Biochemist: The target is large ribosomal subunit protein mL49 from Agaricomycetes: MASPTTASIQPLKQLPYLIRRNANSNLPVYTDIRNAGTRHLLNVRNVEGDIDALARDISSSLFPANTSEATKMRIHTIRSRHLVIQGGRWKNEVMDWLQKRGF

The starting antibody Fv is: VH: EVQLVESGGGLVKPGGSLRLSCAASGFTFSDYFMHWVRQTPEKRLEWVATISNSSFIIYFPDSVKGRFTISRDNAKNSLYLQMNSLRAEDTAVYYCARDAKSIKGDEQGGMDVWGQGTTVTVSS VL: DIVMTQTPLSLSVTPGQPASISCKSSQRLQYGDDDDDLNWYLQKPGQSPQLLIYYASKRASGVPDRFSGSGSGTDFTLKISRVEAEDVGVYYCMQDYTIPPTFGGGTKVEIK

The two are predicted to dock like this:
């Protein structure tokens, strides 16, 4: 039995981080709208393992280099556990990015 | 034993610079986020800087942003704080501290290991 | 910035008696259903701070069970069930819910 291998994706990843789906079987990616609706934060919550590696991978591959989006994106963490992305309304892009990596 | 040891403090005039070092031992340094925290003469604690295990994520409070830089050398188990354009209000004991969570997955919070501190005095 | 307010500023305790320290935050320290992002530290005389409690109620490694943390949302309490001479020092609460992480002003505990 040969496993089909696509050029870019394996079902079981050797990634140094893990993101589990929430109780509703959804990825834990939440928009957090701060006071007066003027500040949009996108949270990827409860990252297990190496959240620094997750931040690097998203920063380098969510958008092509030198795009407006890649230039605007800012990533930080809360307590080494929650990834916070700012600079745009990118929930669908982040969820798609995670799904393509087997989450 | 897990240990952090700061060095590089001293007396400096306003506008001057200092570089603090923190030597880590007894644990896998590259698995942890690291912090600098300072304690003022009034005994108030202030967070000063955070750096991720690979140095990809770095952040500062507004009070030091643009004047301080943080770095680490994982091969030497060392953490650094470069302080420029020092002001009197930067006078404090500076601690390096380890984030309690390692990349190997324990779900802990806080800063569980602190050094003994190094004193910085900014005075004319 | 989240302001952390501790009361009392100081506390004199007879050895063997309980002690209670309050910490109030200017906003909630809980994201969704997660634990509260509230830590407690003790700084003994001449020493650096040491972690006592994280996530409002979880004892750090090696911390005696006479220390307990409680509370949620914006109101948090550290209790020492029976104060011992080695518990003298300044107690700080700290939030790491948002950037910048901030500390309370401290509560000095002394033996009477």

Structural biologist: Nothing here has been made or tested; structures and binding effects alike are predicted.

Biochemist: Numbering each chain sequentially, would a mutant with heavy-chain (HC) Ile57 to Phe, Ile103 to Val and Glu107 to Arg be preferred?

Structural biologist: Yes, it is predicted to bind better and becomes the parent. In CDR-H2, HC Phe57 keeps isoleucine's contacts with target Ala55 and His76 and also reaches Asp52, Ile75 and Thr77. In CDR-H3, HC Val103 still touches target Asp50, while HC Arg107 trades a salt bridge to target Arg81 for neighbouring positive charges. Their contributions cannot be separated.

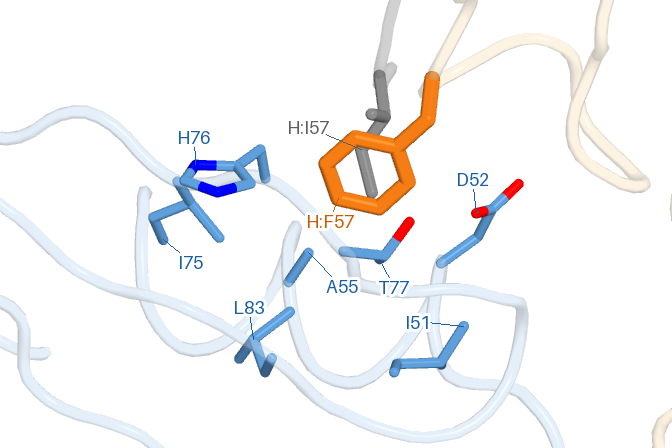
HC Ile57 to Phe, old side chain gray and new orange, with target Asp52, Ala55, Ile75, His76 and Thr77 in blue. The close-ups each come from a single predicted structure, whose polar contacts are dashed; the text goes by what most predictions agree on, which may be fewer bonds.

Biochemist: Would HC Phe33 to Trp with Lys101 to Tyr make a stronger or weaker candidate?

Structural biologist: Stronger, by prediction, so both carry forward. HC Trp33, in CDR-H1, extends the packing from target Ile51 and Ser80 to Thr77 and Arg79. HC Tyr101, in CDR-H3, keeps lysine's hydrogen bond to the target backbone at Gly49 but loses that at Ser80. Either substitution could be responsible.

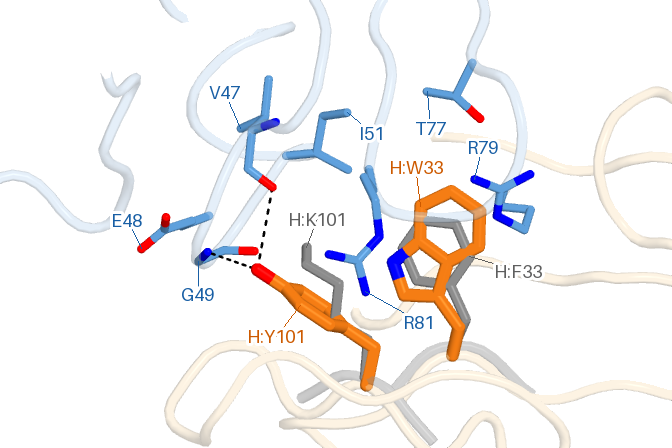
HC Phe33 to Trp and Lys101 to Tyr, with target Gly49, Ile51, Thr77 and Arg79.

Biochemist: Does HC Ser54 to Asp, in CDR-H2, undermine the parent?

Structural biologist: Yes, predicted binding is far worse. Serine hydrogen-bonds to target Asp52 and Arg56. Aspartate probably repels Asp52, though the mutant cannot be placed reliably.

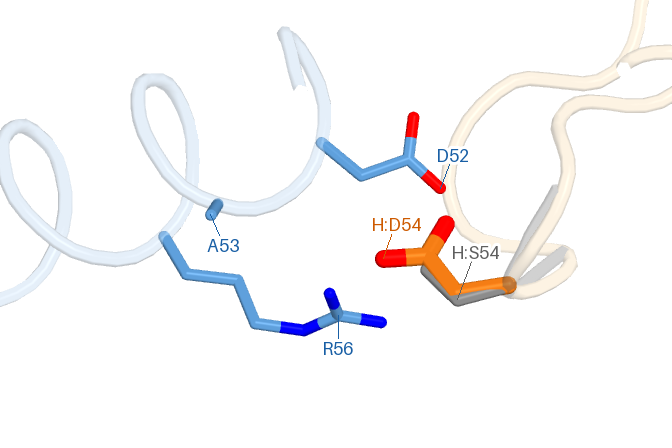
HC Ser54 to Asp, overlaid on the parent's pose, with target Asp52 and Arg56.

Biochemist: Would HC Trp33 to Tyr with Tyr101 to Lys be preferred?

Structural biologist: No, the parent is expected to bind far better. HC Tyr33 gains hydrogen bonds to target Asp52 and Thr77, and HC Lys101 regains the target's Ser80 backbone. But the binder shifts, losing bonds from HC Asn53 to target Asp50 and from the HC Ser54 backbone to target Asp52. Those losses may outweigh the gains.

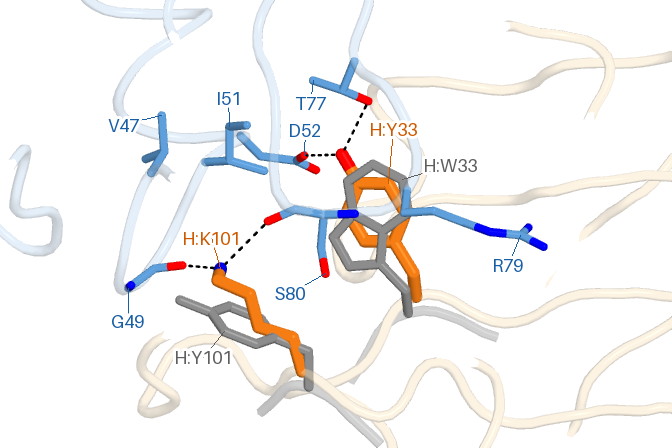
HC Trp33 to Tyr and Tyr101 to Lys, with target Gly49, Asp52, Thr77 and Ser80.

Biochemist: Is HC Phe57 to Leu stronger or weaker?

Structural biologist: Neither; the predictions are about equal. Leucine keeps only target Ala55 from the ring's broad footprint. Small gains elsewhere, such as HC Phe56 against target Ser59, may compensate. Phenylalanine stays.

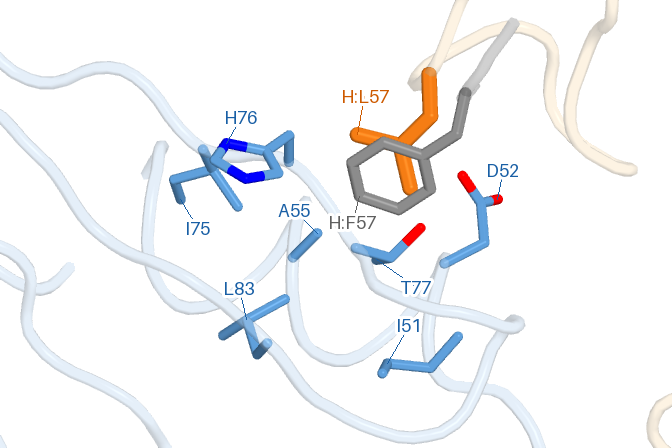
HC Phe57 to Leu, with target Ile51, Ala55, Ile75 and His76.

Biochemist: Does HC Ser52 to Arg with Asn53 to Gly, both in CDR-H2, undermine the parent?

Structural biologist: Yes, severely in the prediction. The original residues hydrogen-bond to target Asp52 and Asp50 respectively, and the mutant finds no convincing arrangement. Arginine may be too bulky despite its suitable charge, or glycine may loosen the loop.

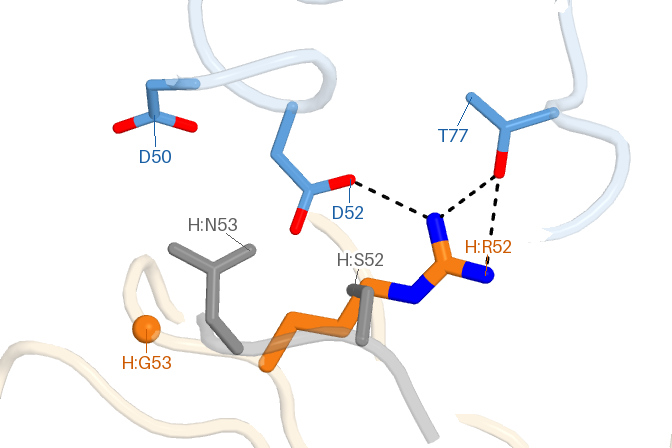
HC Ser52 to Arg and Asn53 to Gly, with target Asp50 and Asp52.

Biochemist: Would HC Asn53 to Ser be preferred?

Structural biologist: No, the parent is predicted to bind better. Asparagine hydrogen-bonds to target Asp50 and rests against Asp52. The shorter serine hardly reaches either, suggesting that length matters as well as polarity.

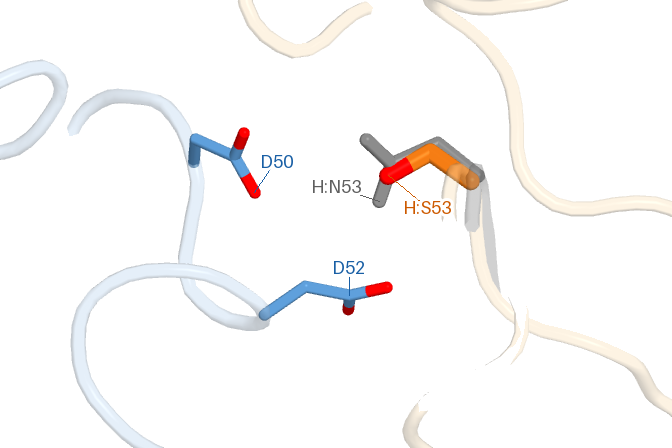
HC Asn53 to Ser, with target Asp50 and Asp52.

Biochemist: Would HC Ser54 to Glu with Phe56 to Arg be stronger or weaker?

Structural biologist: Far weaker, by prediction, with no dependable placement. In the parent, both residues engage target Asp52 and Arg56, and the ring also covers Ala55. Each substitution could put like charges together: glutamate near target Asp52, arginine near target Arg56.

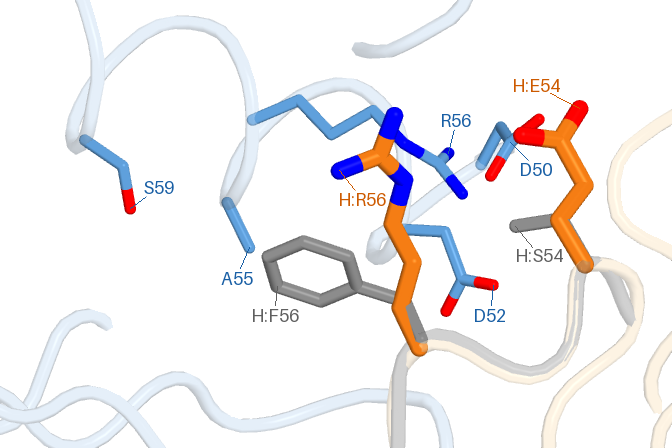
HC Ser54 to Glu and Phe56 to Arg, overlaid on the parent's pose, with target Asp52, Ala55 and Arg56.

Biochemist: Does HC Tyr101 to Asn with light-chain (LC) Tyr31 to Trp undermine the parent?

Structural biologist: No, it is predicted to keep pace, and the parent stays. HC Asn101 exchanges contacts with target Gly49 and Arg81 for a hydrogen bond to Ser80. LC Trp31, in CDR-L1, still lies against target Arg45 and adds Asp32. Gains and losses may balance.

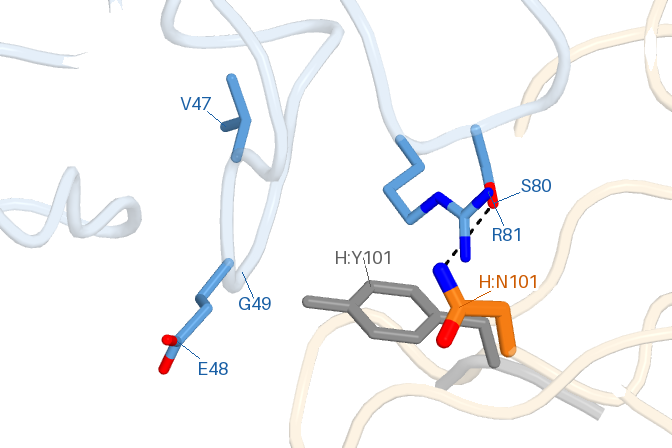
HC Tyr101 to Asn, with target Gly49, Ser80 and Arg81.

Biochemist: Would HC Trp33 to Met with Ser54 to Ala be preferred?

Structural biologist: No, the parent is expected to bind far better, and the mutant's position is uncertain. Methionine lacks the broad ring that covers target Ile51, Thr77, Arg79 and Ser80. Alanine lacks the hydroxyl that bonds to target Asp52 and Arg56. Either loss could matter.

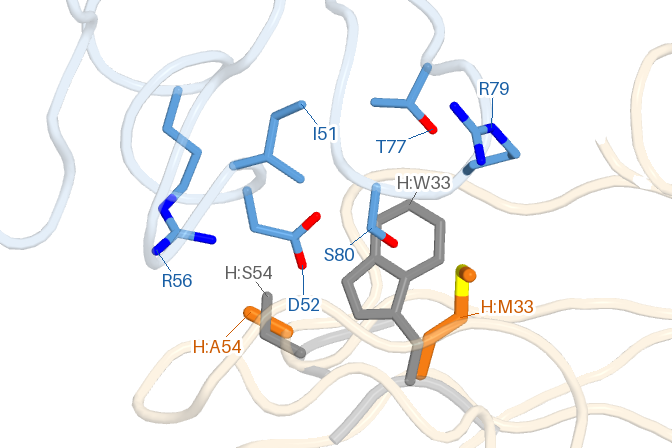
HC Trp33 to Met and Ser54 to Ala, with target Ile51, Asp52, Arg56, Thr77 and Ser80.

Biochemist: Is LC Tyr97 to Leu, in CDR-L3, stronger or weaker?

Structural biologist: Stronger in the prediction, making it the new parent. Tyrosine only grazes target Ile78 and Arg79, whereas leucine settles against Arg79. LC Tyr31 also gains target Ile78 and His82, although some HC contacts with target Arg79 and Arg81 go. The smaller side chain may let the LC fit more closely.

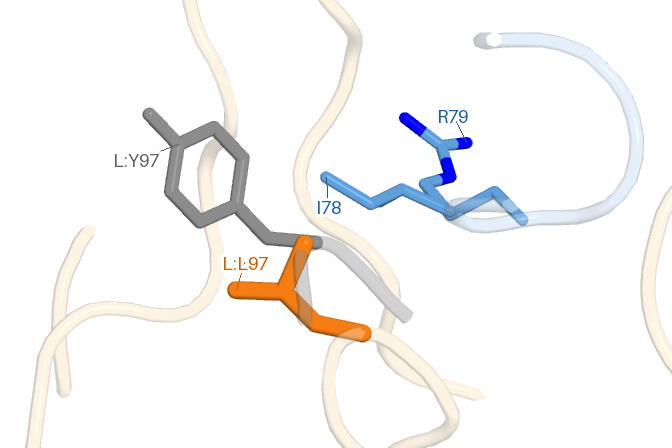
LC Tyr97 to Leu, with target Ile78 and Arg79.

Biochemist: Does LC Pro101 to Tyr, in the same loop, undermine the parent?

Structural biologist: No, it improves predicted binding and carries forward. Neither residue touches the target consistently, and LC Tyr55 stops packing against target Arg79, so the contacts do not explain the gain.

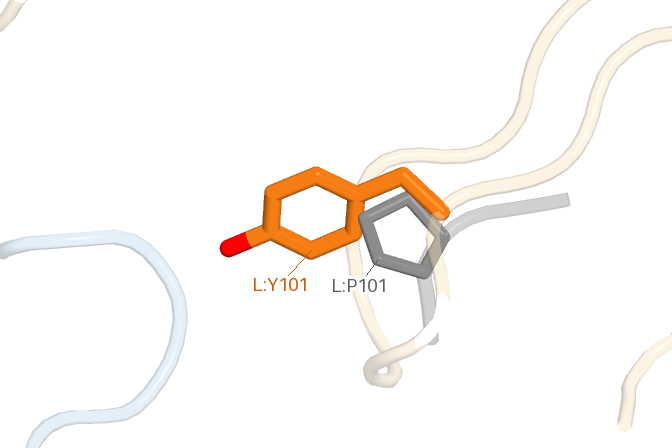
LC Pro101 to Tyr, with no target residue near enough to draw.

Biochemist: Would HC Tyr59 to Asn with LC Asp37 to Glu and LC Asp96 to Arg be preferred?

Structural biologist: No, the parent is predicted to bind better. HC Asn59, in CDR-H2, loses tyrosine's packing against target His76 and its hydrogen bonds to Thr77. LC Glu37, in CDR-L1, preserves a salt bridge to target Arg79, but LC Arg96, in CDR-L3, gives one up. The lost contacts are plausible causes, though none is isolated.

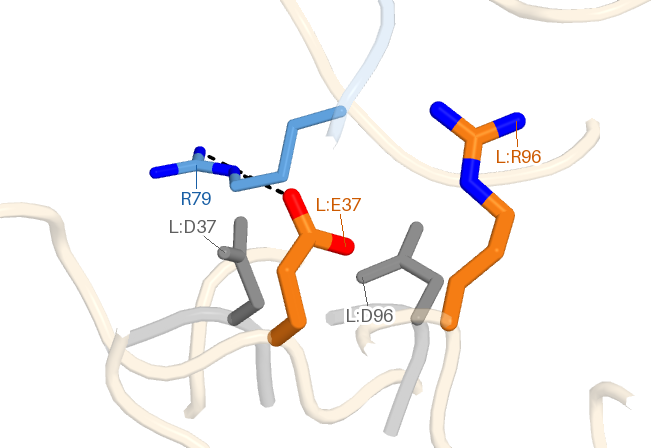
LC Asp37 to Glu and Asp96 to Arg, with target Arg79.

Biochemist: Is LC Tyr31 to Trp alone stronger or weaker?

Structural biologist: Neither; it is modelled as equivalent, so tyrosine stays. Both rings lie against target Arg45, Ile78 and His82. Tryptophan replaces a hydrogen bond to target Asn43 with packing, suggesting the hydroxyl is dispensable.

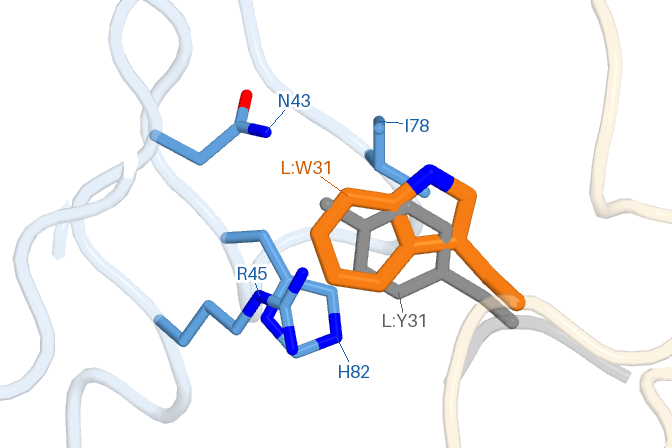
LC Tyr31 to Trp, with target Asn43, Arg45, Ile78 and His82.

Biochemist: Does HC Ser52 to Arg with LC Tyr31 to Pro undermine the parent?

Structural biologist: Yes, predicted binding falls sharply, and no trustworthy complex emerges. Arginine may again crowd the spot where serine bonds to target Asp52. Proline could not readily replace tyrosine's ring against target Arg45, Ile78 and His82, and may distort its loop.

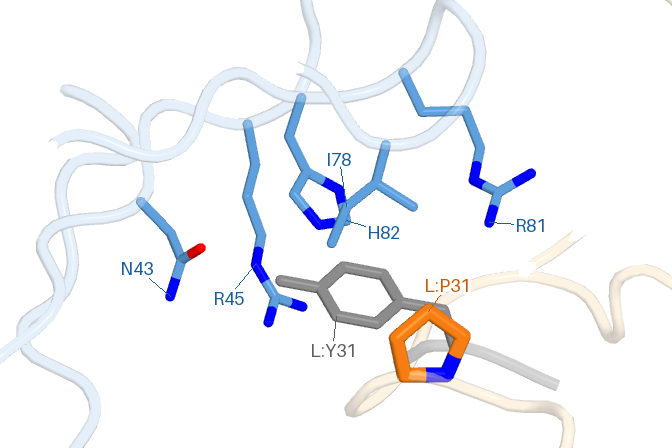
LC Tyr31 to Pro, with target Asn43, Arg45, Ile78 and His82.

Biochemist: Which design is best overall?

Structural biologist: The one carrying HC Trp33, Phe57, Tyr101, Val103 and Arg107 with LC Leu97 and Tyr101. It is predicted to bind far better than the start, with a confidently modelled interface: VH: EVQLVESGGGLVKPGGSLRLSCAASGFTFSDYWMHWVRQTPEKRLEWVATISNSSFFIYFPDSVKGRFTISRDNAKNSLYLQMNSLRAEDTAVYYCARDAYSVKGDRQGGMDVWGQGTTVTVSS VL: DIVMTQTPLSLSVTPGQPASISCKSSQRLQYGDDDDDLNWYLQKPGQSPQLLIYYASKRASGVPDRFSGSGSGTDFTLKISRVEAEDVGVYYCMQDLTIPYTFGGGTKVEIK

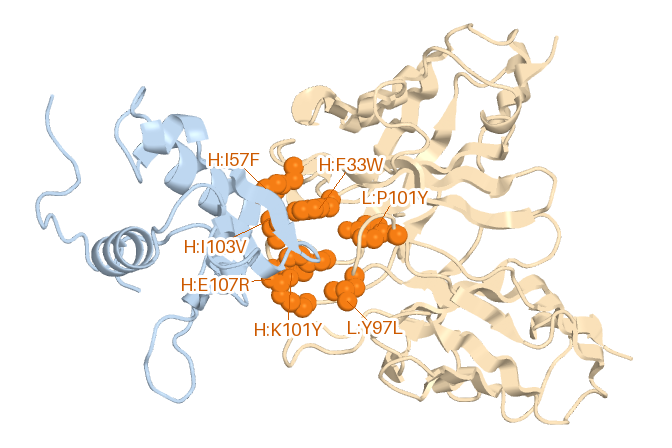
The final complex, target pale blue and binder pale orange, with side chains that differ from the start as orange spheres.

Biochemist: What does this target want from a binder?

Structural biologist: The predictions favor small, neutral hydrogen-bonding residues facing target Asp50, Asp52 and Arg56: HC Ser52, Asn53 and Ser54. Around them, they favor aromatic packing from HC Trp33, Phe56, Phe57 and Tyr59, although leucine serves equally at HC 57. Target Arg79 pairs with acids at HC Asp99, LC Asp37 and LC Asp96. LC 31 accepts tyrosine or tryptophan, while LC Leu97 and Tyr101 each help as single substitutions.

They disfavor an acid at HC 54 and a shorter side chain at HC 53. Arginine at HC 52, HC 56 or LC 96, proline at LC 31, and replacing HC Trp33 or Tyr59 also look risky, though that evidence comes only from combined substitutions.